Side-chain replacements in a minibinder against Gar1

The starting design was an 89-residue minibinder, modelled with its first helix lying against strands of the target and its fourth strand running beside a target loop. The target was the H/ACA RNA-protein complex protein Gar1, from an unclassified Candidatus Bathyarchaeota archaeon. Every structure and binding effect described here was computed rather than measured.

Target sequence: MLVPLKNSKKSQILRIAGKVFTISKQGRIIVKLEGPIPRLGLKVYDKNLRTIGFVVDVIGNVKSPYIVVRPFESKGLENIIGDSLYLKD

Starting design: MSYVLVKVRRFANELNKNFPEMSAEEAKALIEKELLKMKREFRARGYPAKVKIKGNTFYLYFSLDEGGKGRLEITVDGDDLYIEIEPIN

Computed backbone of the complex, before any changes:
Amino acid sequence: MLVPLKNSKKSQILRIAGKVFTISKQGRIIVKLEGPIPRLGLKVYDKNLRTIGFVVDVIGNVKSPYIVVRPFESKGLENIIGDSLYLKD
Amino acid sequence: MSYVLVKVRRFANELNKNFPEMSAEEAKALIEKELLKMKREFRARGYPAKVKIKGNTFYLYFSLDEGGKGRLEITVDGDDLYIEIEPIN
Repeated sequence: MLVPLKNSKKSQILRIAGKVFTISKQGRIIVKLEGPIPRLGLKVYDKNLRTIGFVVDVIGNVKSPYIVVRPFESKGLENIIGDSLYLKD
Repeated sequence: MSYVLVKVRRFANELNKNFPEMSAEEAKALIEKELLKMKREFRARGYPAKVKIKGNTFYLYFSLDEGGKGRLEITVDGDDLYIEIEPIN
């Protein structure tokens, strides 16, 4: 049995925020959250590492939360439904 | 999810998980080998990529679809590992 002697702190590996569930009527991206609840204001990246918006809200129940992302651009958003989005926290 | 981003994230996560069980020299050897392997694999599929090594810091520059680009940066500092995936668009 090895006792860990290494520290891997300060790693900034992009994590999956979750998959885009839908686009709201107001043009928000609704993501079914995977993993910890993020801070509001975090930048959100698509699968090509483009910054597409930022987290503005967390909604839903504690067992099935969603994050609300305000996109920088409002056109073509339906194309990302089902895609994974990423966070850097 | 893009093929390139999946491979880069997977390597980073596995390295982060396994580093505590490795010496610094074992880690550096593995990192160099695997970054060069990913560079070859990405290029073979038409995705420009470049590896740079400066002392104990290892870089993989990679390309994604739709002009997306990123950099994997890994520093091995004794018992510490620093990993970052940074969009460079």

The binder's helix rested on target Ile13, Leu14, Lys47, Leu49 and Tyr86, while its fourth strand made backbone hydrogen bonds with target Asn7 and Gln12. Its second strand and a nearby loop met target Asn48, Leu49 and Arg50. Each round altered the working design, meaning the best design so far, and was compared with it.

Round 1 introduced M1S+V6D+G68Y. Binder Met1 only brushed target Lys47, Val6 in the helix had no lasting contact, and Gly68 in the third strand grazed target Asn48. Scoring the combination predicted better binding, and all three replacements were kept. Ser1 remained peripheral, Asp6 hydrogen-bonded to target Tyr86, and Tyr68 lay against target Asn48 and Arg50. A new polar bond and a ring where there had been no side chain could both have helped, but this round did not separate them.

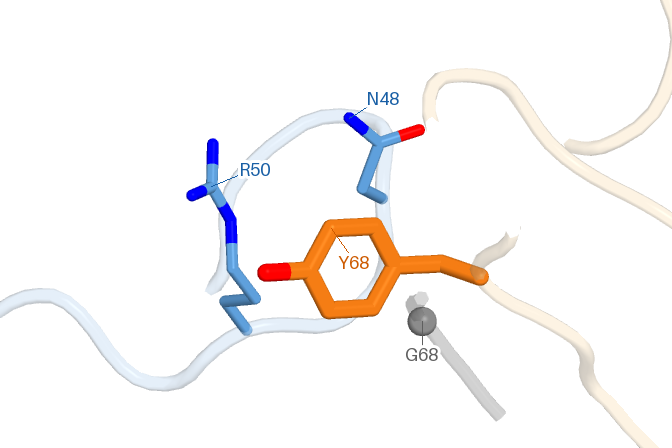
G68Y beside target Asn48 and Arg50, with the old residue in gray, the new side chain in orange and target residues in blue. Only one of the repeated predictions is pictured each time, with dashes for its possible hydrogen bonds; a bond that most other predictions lack is treated as absent in the text.

Round 2 tried S23T, at a loop serine that lightly touched target Lys6. Placed in the working design, it left predicted binding about where it was and was not kept. Threonine touched Lys6 just as lightly, so its extra methyl group apparently had little to do.

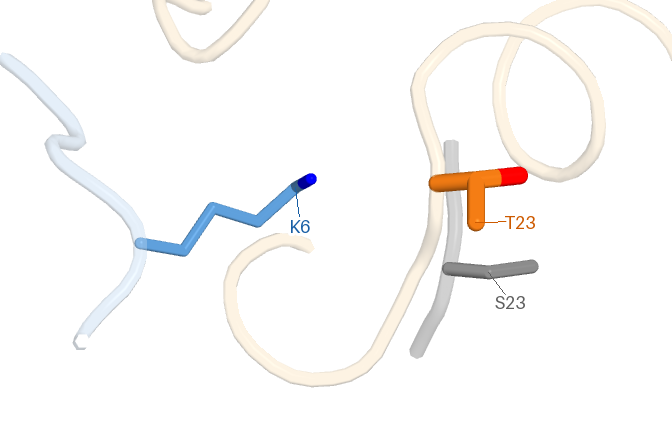
S23T near target Lys6.

Round 3 made I85V in the fourth strand, where the isoleucine's backbone hydrogen-bonded to target Lys88. The variant was expected to bind about as tightly as the working design, and Ile85 stayed. Valine preserved the bond, and as another beta-branched residue it probably suited the strand equally well.

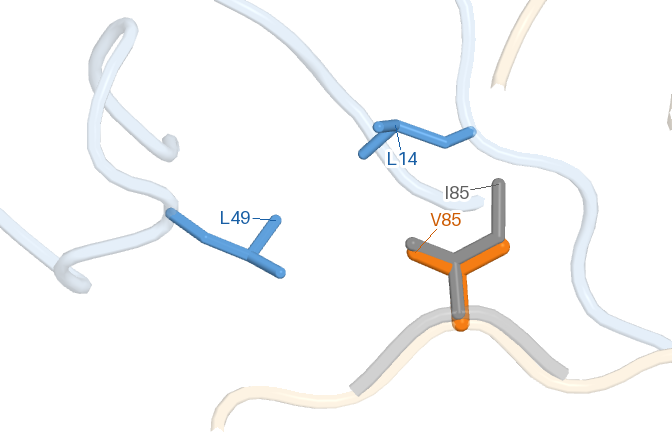
I85V with target Leu14 and Leu49.

Round 4 tested I83T in the same strand. Binder Ile83 rested on target Ile13 and made a backbone hydrogen bond to target Ser11. The calculation suggested better binding, and Thr83 was carried forward. It gave up the Ile13 packing but kept the backbone bond and added a side-chain hydrogen bond to Ser11. Threonine offers a hydroxyl on a branched side chain, which plausibly suited both the strand and this polar neighbor.

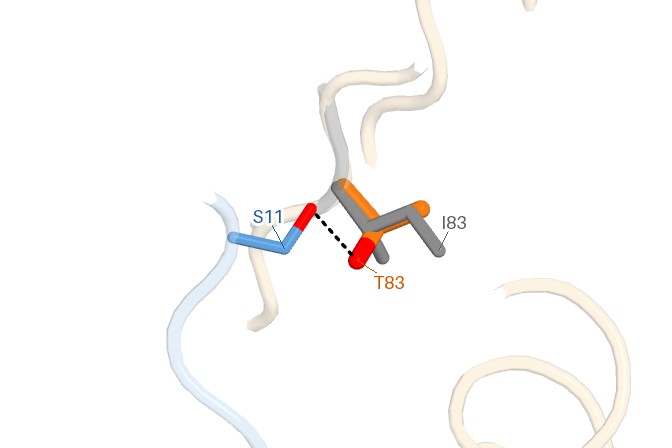
I83T beside target Ser11, with the old binder laid onto the new pose.

Round 5 combined S2L+L5I+T83I. Binder Ser2, just ahead of the helix, grazed target Lys47 and Tyr86; Leu5 in the helix nestled among target Leu14, Lys47, Leu49 and Tyr86; and Thr83 bonded to target Ser11. Together the replacements shifted predicted binding unfavorably and were dropped. Leu2 only brushed Tyr86, Ile5 lost its packing against that ring, and Ile83 traded the Ser11 bonds for contact with target Ile13. Undoing the previous round probably cost something, although the other replacements may have contributed.

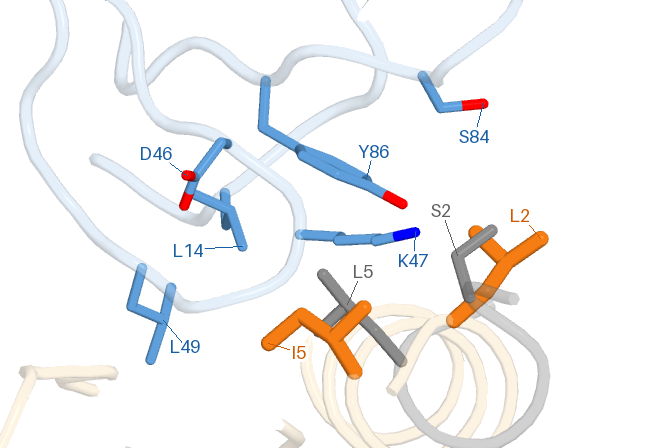
L5I and S2L among target Leu14, Lys47, Leu49, Ser84 and Tyr86.

Round 6 made R9V in the helix, where arginine lay across target Leu14, Arg15, Ile16 and Tyr86. This variant was expected to bind far more tightly, and it became the working design. Valine touched the same residues. Elsewhere, binder Ser2 settled against target Lys47 and Ser84 and bonded to the Ser84 backbone, while the side-chain bonds from binder Asn16 and Thr83 to target Ser11 disappeared, as did the bond from binder Ile85 to target Lys88. A compact nonpolar side chain may have fitted this largely hydrophobic patch better than a long positive one beside Arg15, letting the start of the helix sit closer.

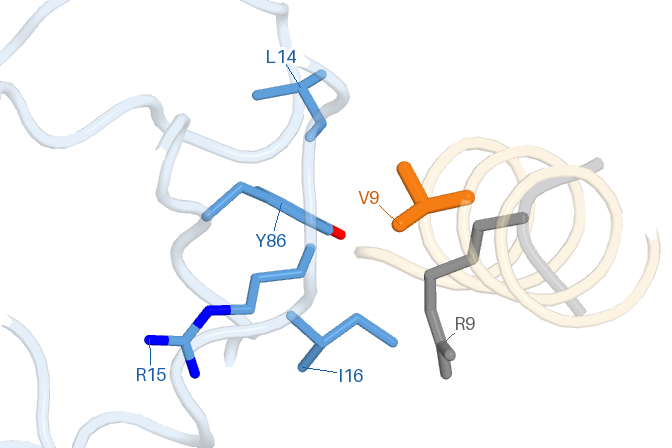
R9V against target Leu14, Arg15, Ile16 and Tyr86.

Round 7 tried D79L, replacing a loop aspartate that lay against target Lys6 and formed a salt bridge with it. Scoring predicted essentially unchanged binding, so Asp79 remained. Leucine only skimmed the target from Pro4 to Asn7, while binder Tyr68 gained a hydrogen bond to target Arg50 and binder Ile85 reached target Ile13. Either the bridge was worth little or these contacts made up for it.

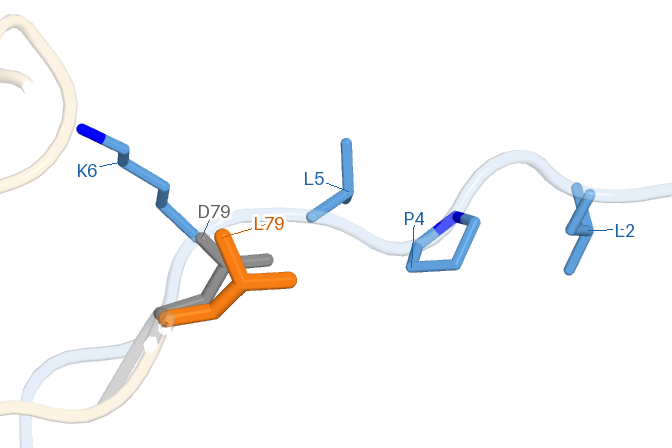
D79L near target Leu2, Pro4, Leu5 and Lys6.

Round 8 tested R10N. This helix arginine leaned on target Ile16 and formed a salt bridge with target Glu34. In the working design, the replacement shifted computed binding sharply for the worse and was rejected. Asn10 scarcely reached Ile16 and made no bridge. Binder Ser2 also lost its hold on target Ser84, and binder Asp6 its salt bridge with target Lys19. Arginine's length and charge seemed to serve local contacts and to help position the helix as well.

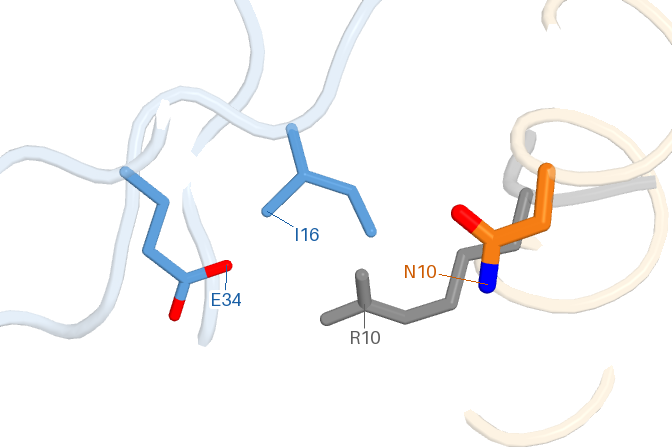
R10N with target Ile16 and Glu34.

Round 9 made E66D, shortening a loop glutamate that was paired with target Arg50. The variant was expected to bind about as tightly as before and was not adopted. Asp66 lost the salt bridge and merely grazed target Asn48. Charge pairs on loops often compete with water, which may explain why this one mattered so little.

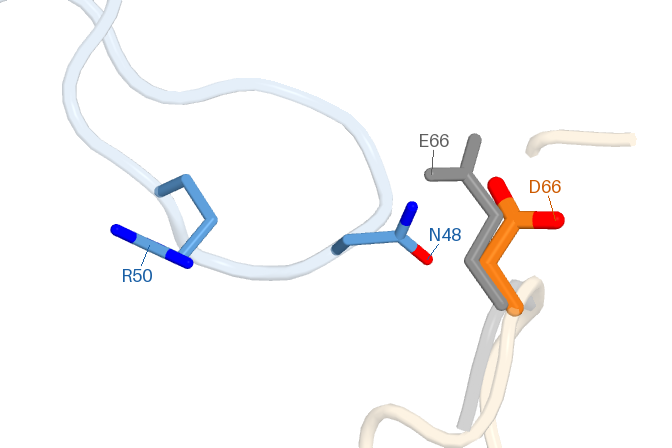
E66D beside target Asn48 and Arg50.

Round 10 tried P20D near the end of the helix, where proline rested on target Lys6. The calculation suggested little change in binding, and Pro20 stayed. Aspartate hydrogen-bonded to the backbone and side chain of target Ser8, and further bonds appeared from binder Phe19 to target Lys6 and from binder Asp80 to target Lys9. The cost of stripping water from polar groups may have cancelled their benefit.

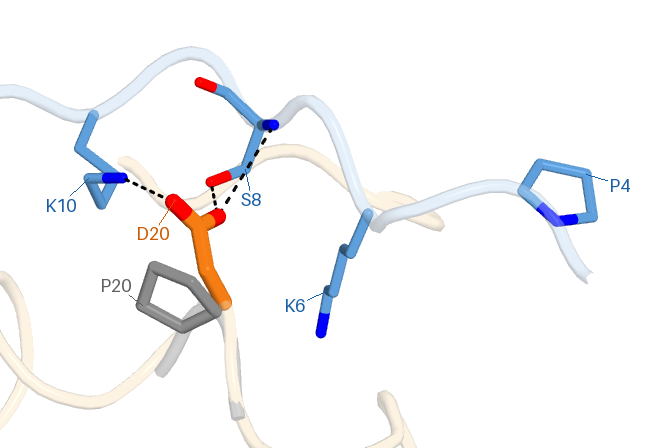
P20D among target Pro4, Lys6, Ser8 and Lys10.

Round 11 combined S2A+P20T+L64F. Binder Ser2 touched target Lys47 and bonded to target Ser84, Pro20 met target Lys6, and Leu64 in the second strand covered target Asn48 and Leu49. Placed in the working design, the set caused a large unfavorable shift in predicted binding and was discarded. Ala2 lost Ser84, Thr20 made no lasting contact, and Phe64 kept leucine's partners. The salt bridges from binder Asp6 to target Lys19 and from binder Asp65 to target Lys47 also vanished. Removing the serine hydroxyl was a plausible cause, but no replacement could be blamed alone.

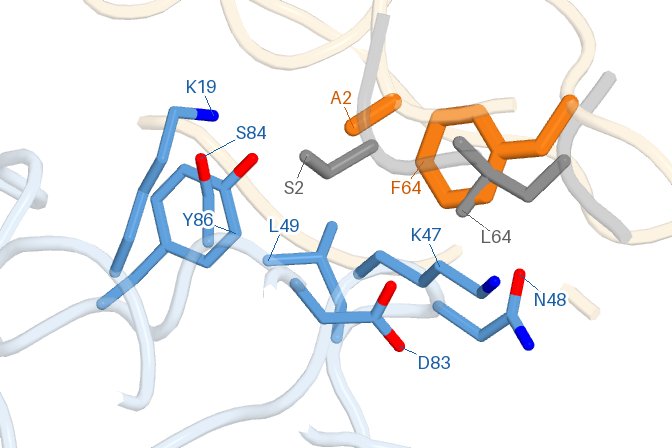
S2A and L64F with target Lys19, Lys47, Asn48, Leu49, Ser84 and Tyr86.

Round 12 introduced L5I+D79S+D80T. Binder Leu5 sat against target Lys47, Leu49 and Tyr86, Asp79 paired with target Lys6, and Asp80 in the fourth strand brushed target Lys9. The variant was expected to bind more weakly and was set aside. Ile5 kept the same partners, Ser79 lost the bridge, and Thr80 had no stable contact. Binder Ser2 and Asp6 slipped from target Ser84 and Ile16, respectively. Since losing Asp79 had been tolerated earlier, isoleucine's branching may have disturbed the helix's fit, though that effect was not isolated.

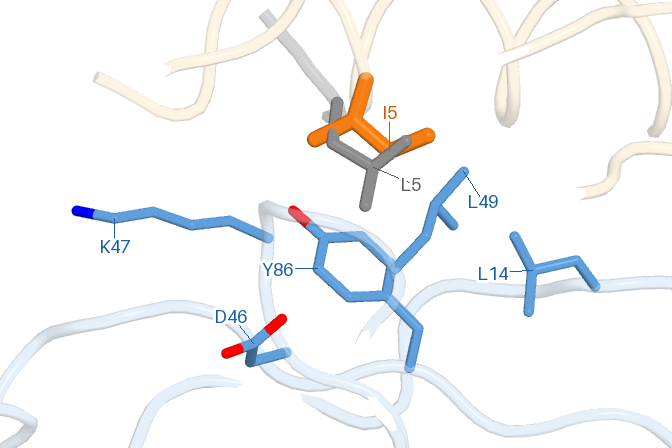
L5I among target Leu14, Asp46, Lys47, Leu49 and Tyr86.

Round 13 tested L5K+D65E+K69G. Binder Leu5 occupied the same patch, Asp65 in the second strand paired with target Lys47 and bonded through its backbone to target Asn48, and Lys69 in the third strand had no persistent contact. Scoring predicted far poorer binding, and none was kept. The binder could not be placed reliably, so no new contacts could be read. A charge beside target Leu49 and Lys47 was a likely liability, but the other replacements could not be cleared.

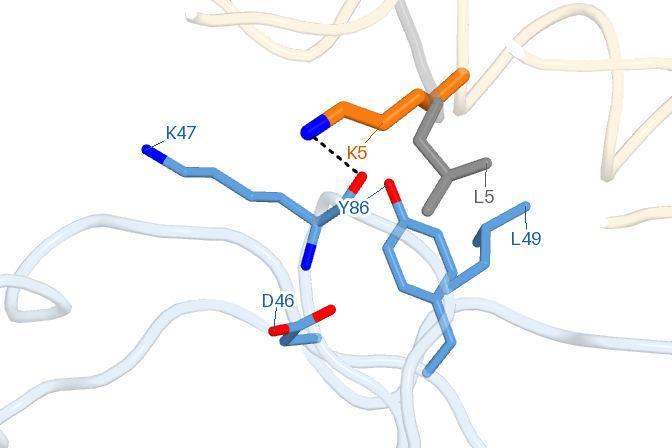
L5K with target Asp46, Lys47, Leu49 and Tyr86.

Round 14 made N13V, at a helix asparagine that hydrogen-bonded to the backbone of target Leu14. The replacement left modelled binding roughly where it was, and Asn13 was retained. Valine lost the bond and leaned on target Arg15 instead, apparently an even exchange.

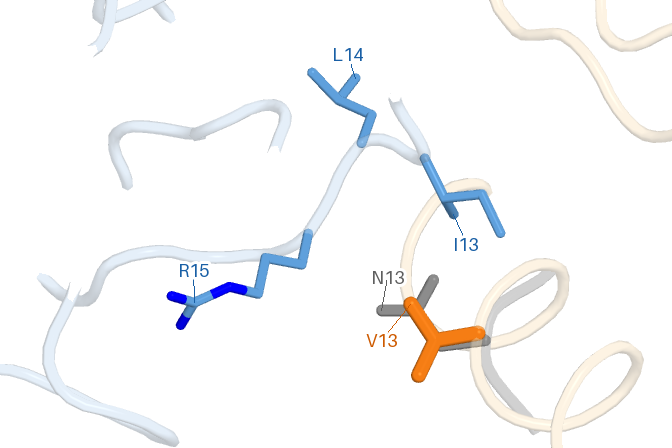
N13V beside target Ile13, Leu14 and Arg15.

Round 15 tried L81M in the fourth strand, where leucine now only grazed target Asn7. The variant was expected to bind about as well as the working design, which stayed unchanged. Methionine made the same faint contact, suggesting that the interface offered little to distinguish these similar side chains.

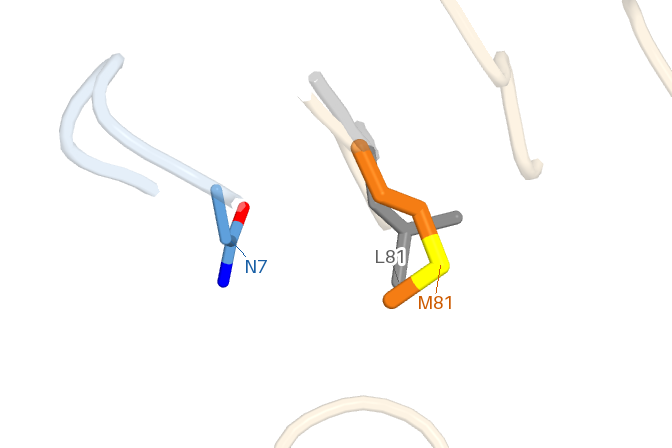
L81M near target Asn7.

Round 16 tested Y68T, at the tyrosine lying over target Asn48 and Arg50. The calculation suggested poorer binding, so Tyr68 stayed. Threonine still touched Asn48 but no longer reached Arg50, which supported a role for the broad aromatic ring. Binder Pro20 and Met22 also lost their contacts with target Lys6, so the effect may not have been purely local.

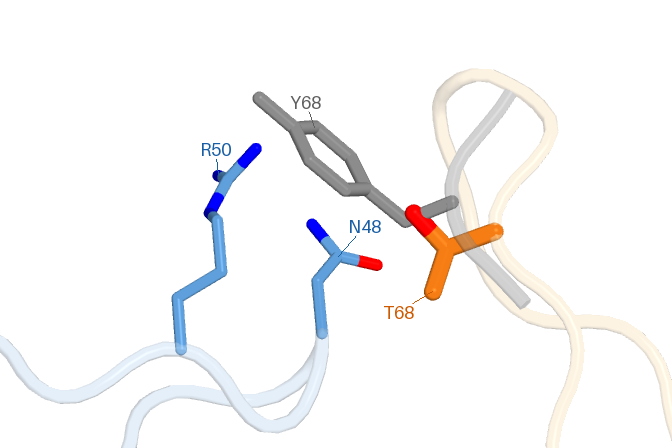
Y68T with target Asn48 and Arg50.

Round 17 made S2E, at the serine that touched target Lys47 and Ser84 and bonded to the Ser84 backbone. In the working design, it shifted predicted binding very unfavorably and was rejected. Glutamate kept those contacts and even added a salt bridge with target Lys19 and a bond to the Ser84 side chain. However, it sat close to the negative target Asp83, and binder Asp6 lost its contacts with target Ile16, Lys19 and Ser84. Repulsion and competition for Asp6's partners probably outweighed the additions.

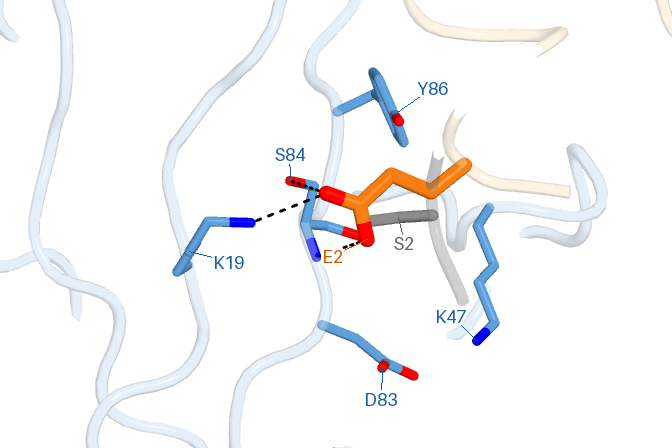
S2E among target Lys19, Lys47, Asp83, Ser84 and Tyr86.

Round 18 combined S1R+L5K+A12Y. Binder Ser1 brushed target Lys47 and Asp83, Leu5 rested on target Lys47, Leu49 and Tyr86, and Ala12 in the helix had no lasting contact. Scoring predicted much poorer binding, and the set was dropped. No dependable arrangement of the complex emerged. Both variants carrying Lys5 had behaved this way, which pointed toward the lysine without isolating it.

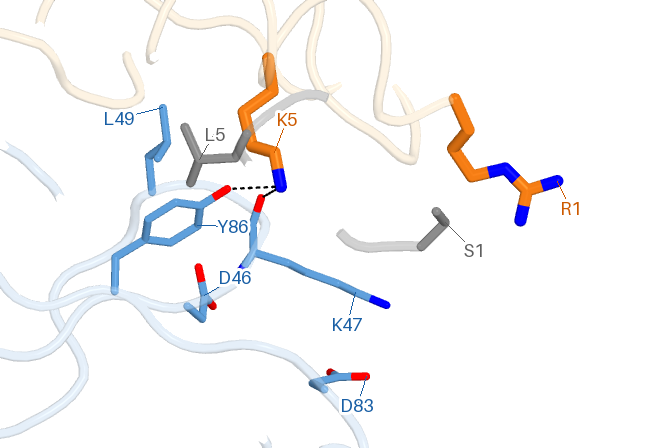
L5K and S1R with target Asp46, Lys47, Leu49, Asp83 and Tyr86.

The best design overall was the one from round 6, carrying M1S+V6D+R9V+G68Y+I83T. It was predicted to bind far better than the start, and its interface was modelled with confidence.

Final design: SSYVLDKVVRFANELNKNFPEMSAEEAKALIEKELLKMKREFRARGYPAKVKIKGNTFYLYFSLDEGYKGRLEITVDGDDLYTEIEPIN

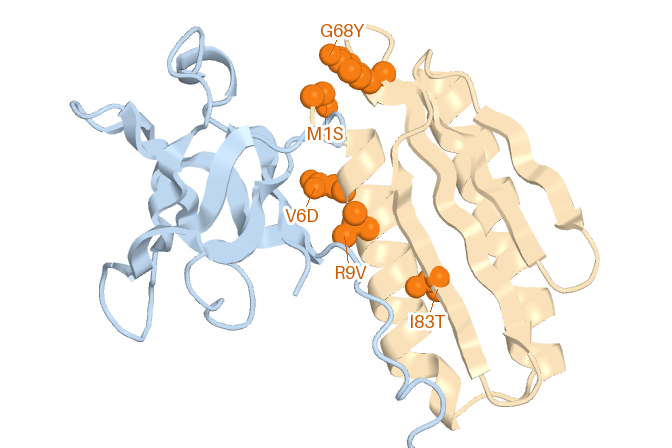
The whole final complex, with the target in pale blue, the binder in pale orange and side chains that differ from the start as orange spheres.

The predictions favored a helix presenting nonpolar side chains to target Leu14, Ile16, Leu49 and Tyr86, with leucine at binder position 5 and a compact valine at 9. Around these they favored well-placed polar groups: a small hydroxyl at 2 for target Ser84, a long positive side chain at 10 for target Ile16 and Glu34, and probably aspartate at 6 for target Lys19, Ser84 and Tyr86, although it was never tested alone. On the strands, they preferred tyrosine at 68 over target Asn48 and Arg50, and threonine to isoleucine at 83, even though its side-chain bond did not persist.

Binder positions 13, 20, 23, 66, 79, 81 and 85 tolerated the single replacements tried, with no clear predicted gain. The predictions argued against glutamate at 2 beside target Asp83, a short neutral residue at 10 and a small one at 68, and, from combined replacements only, against lysine or isoleucine at 5.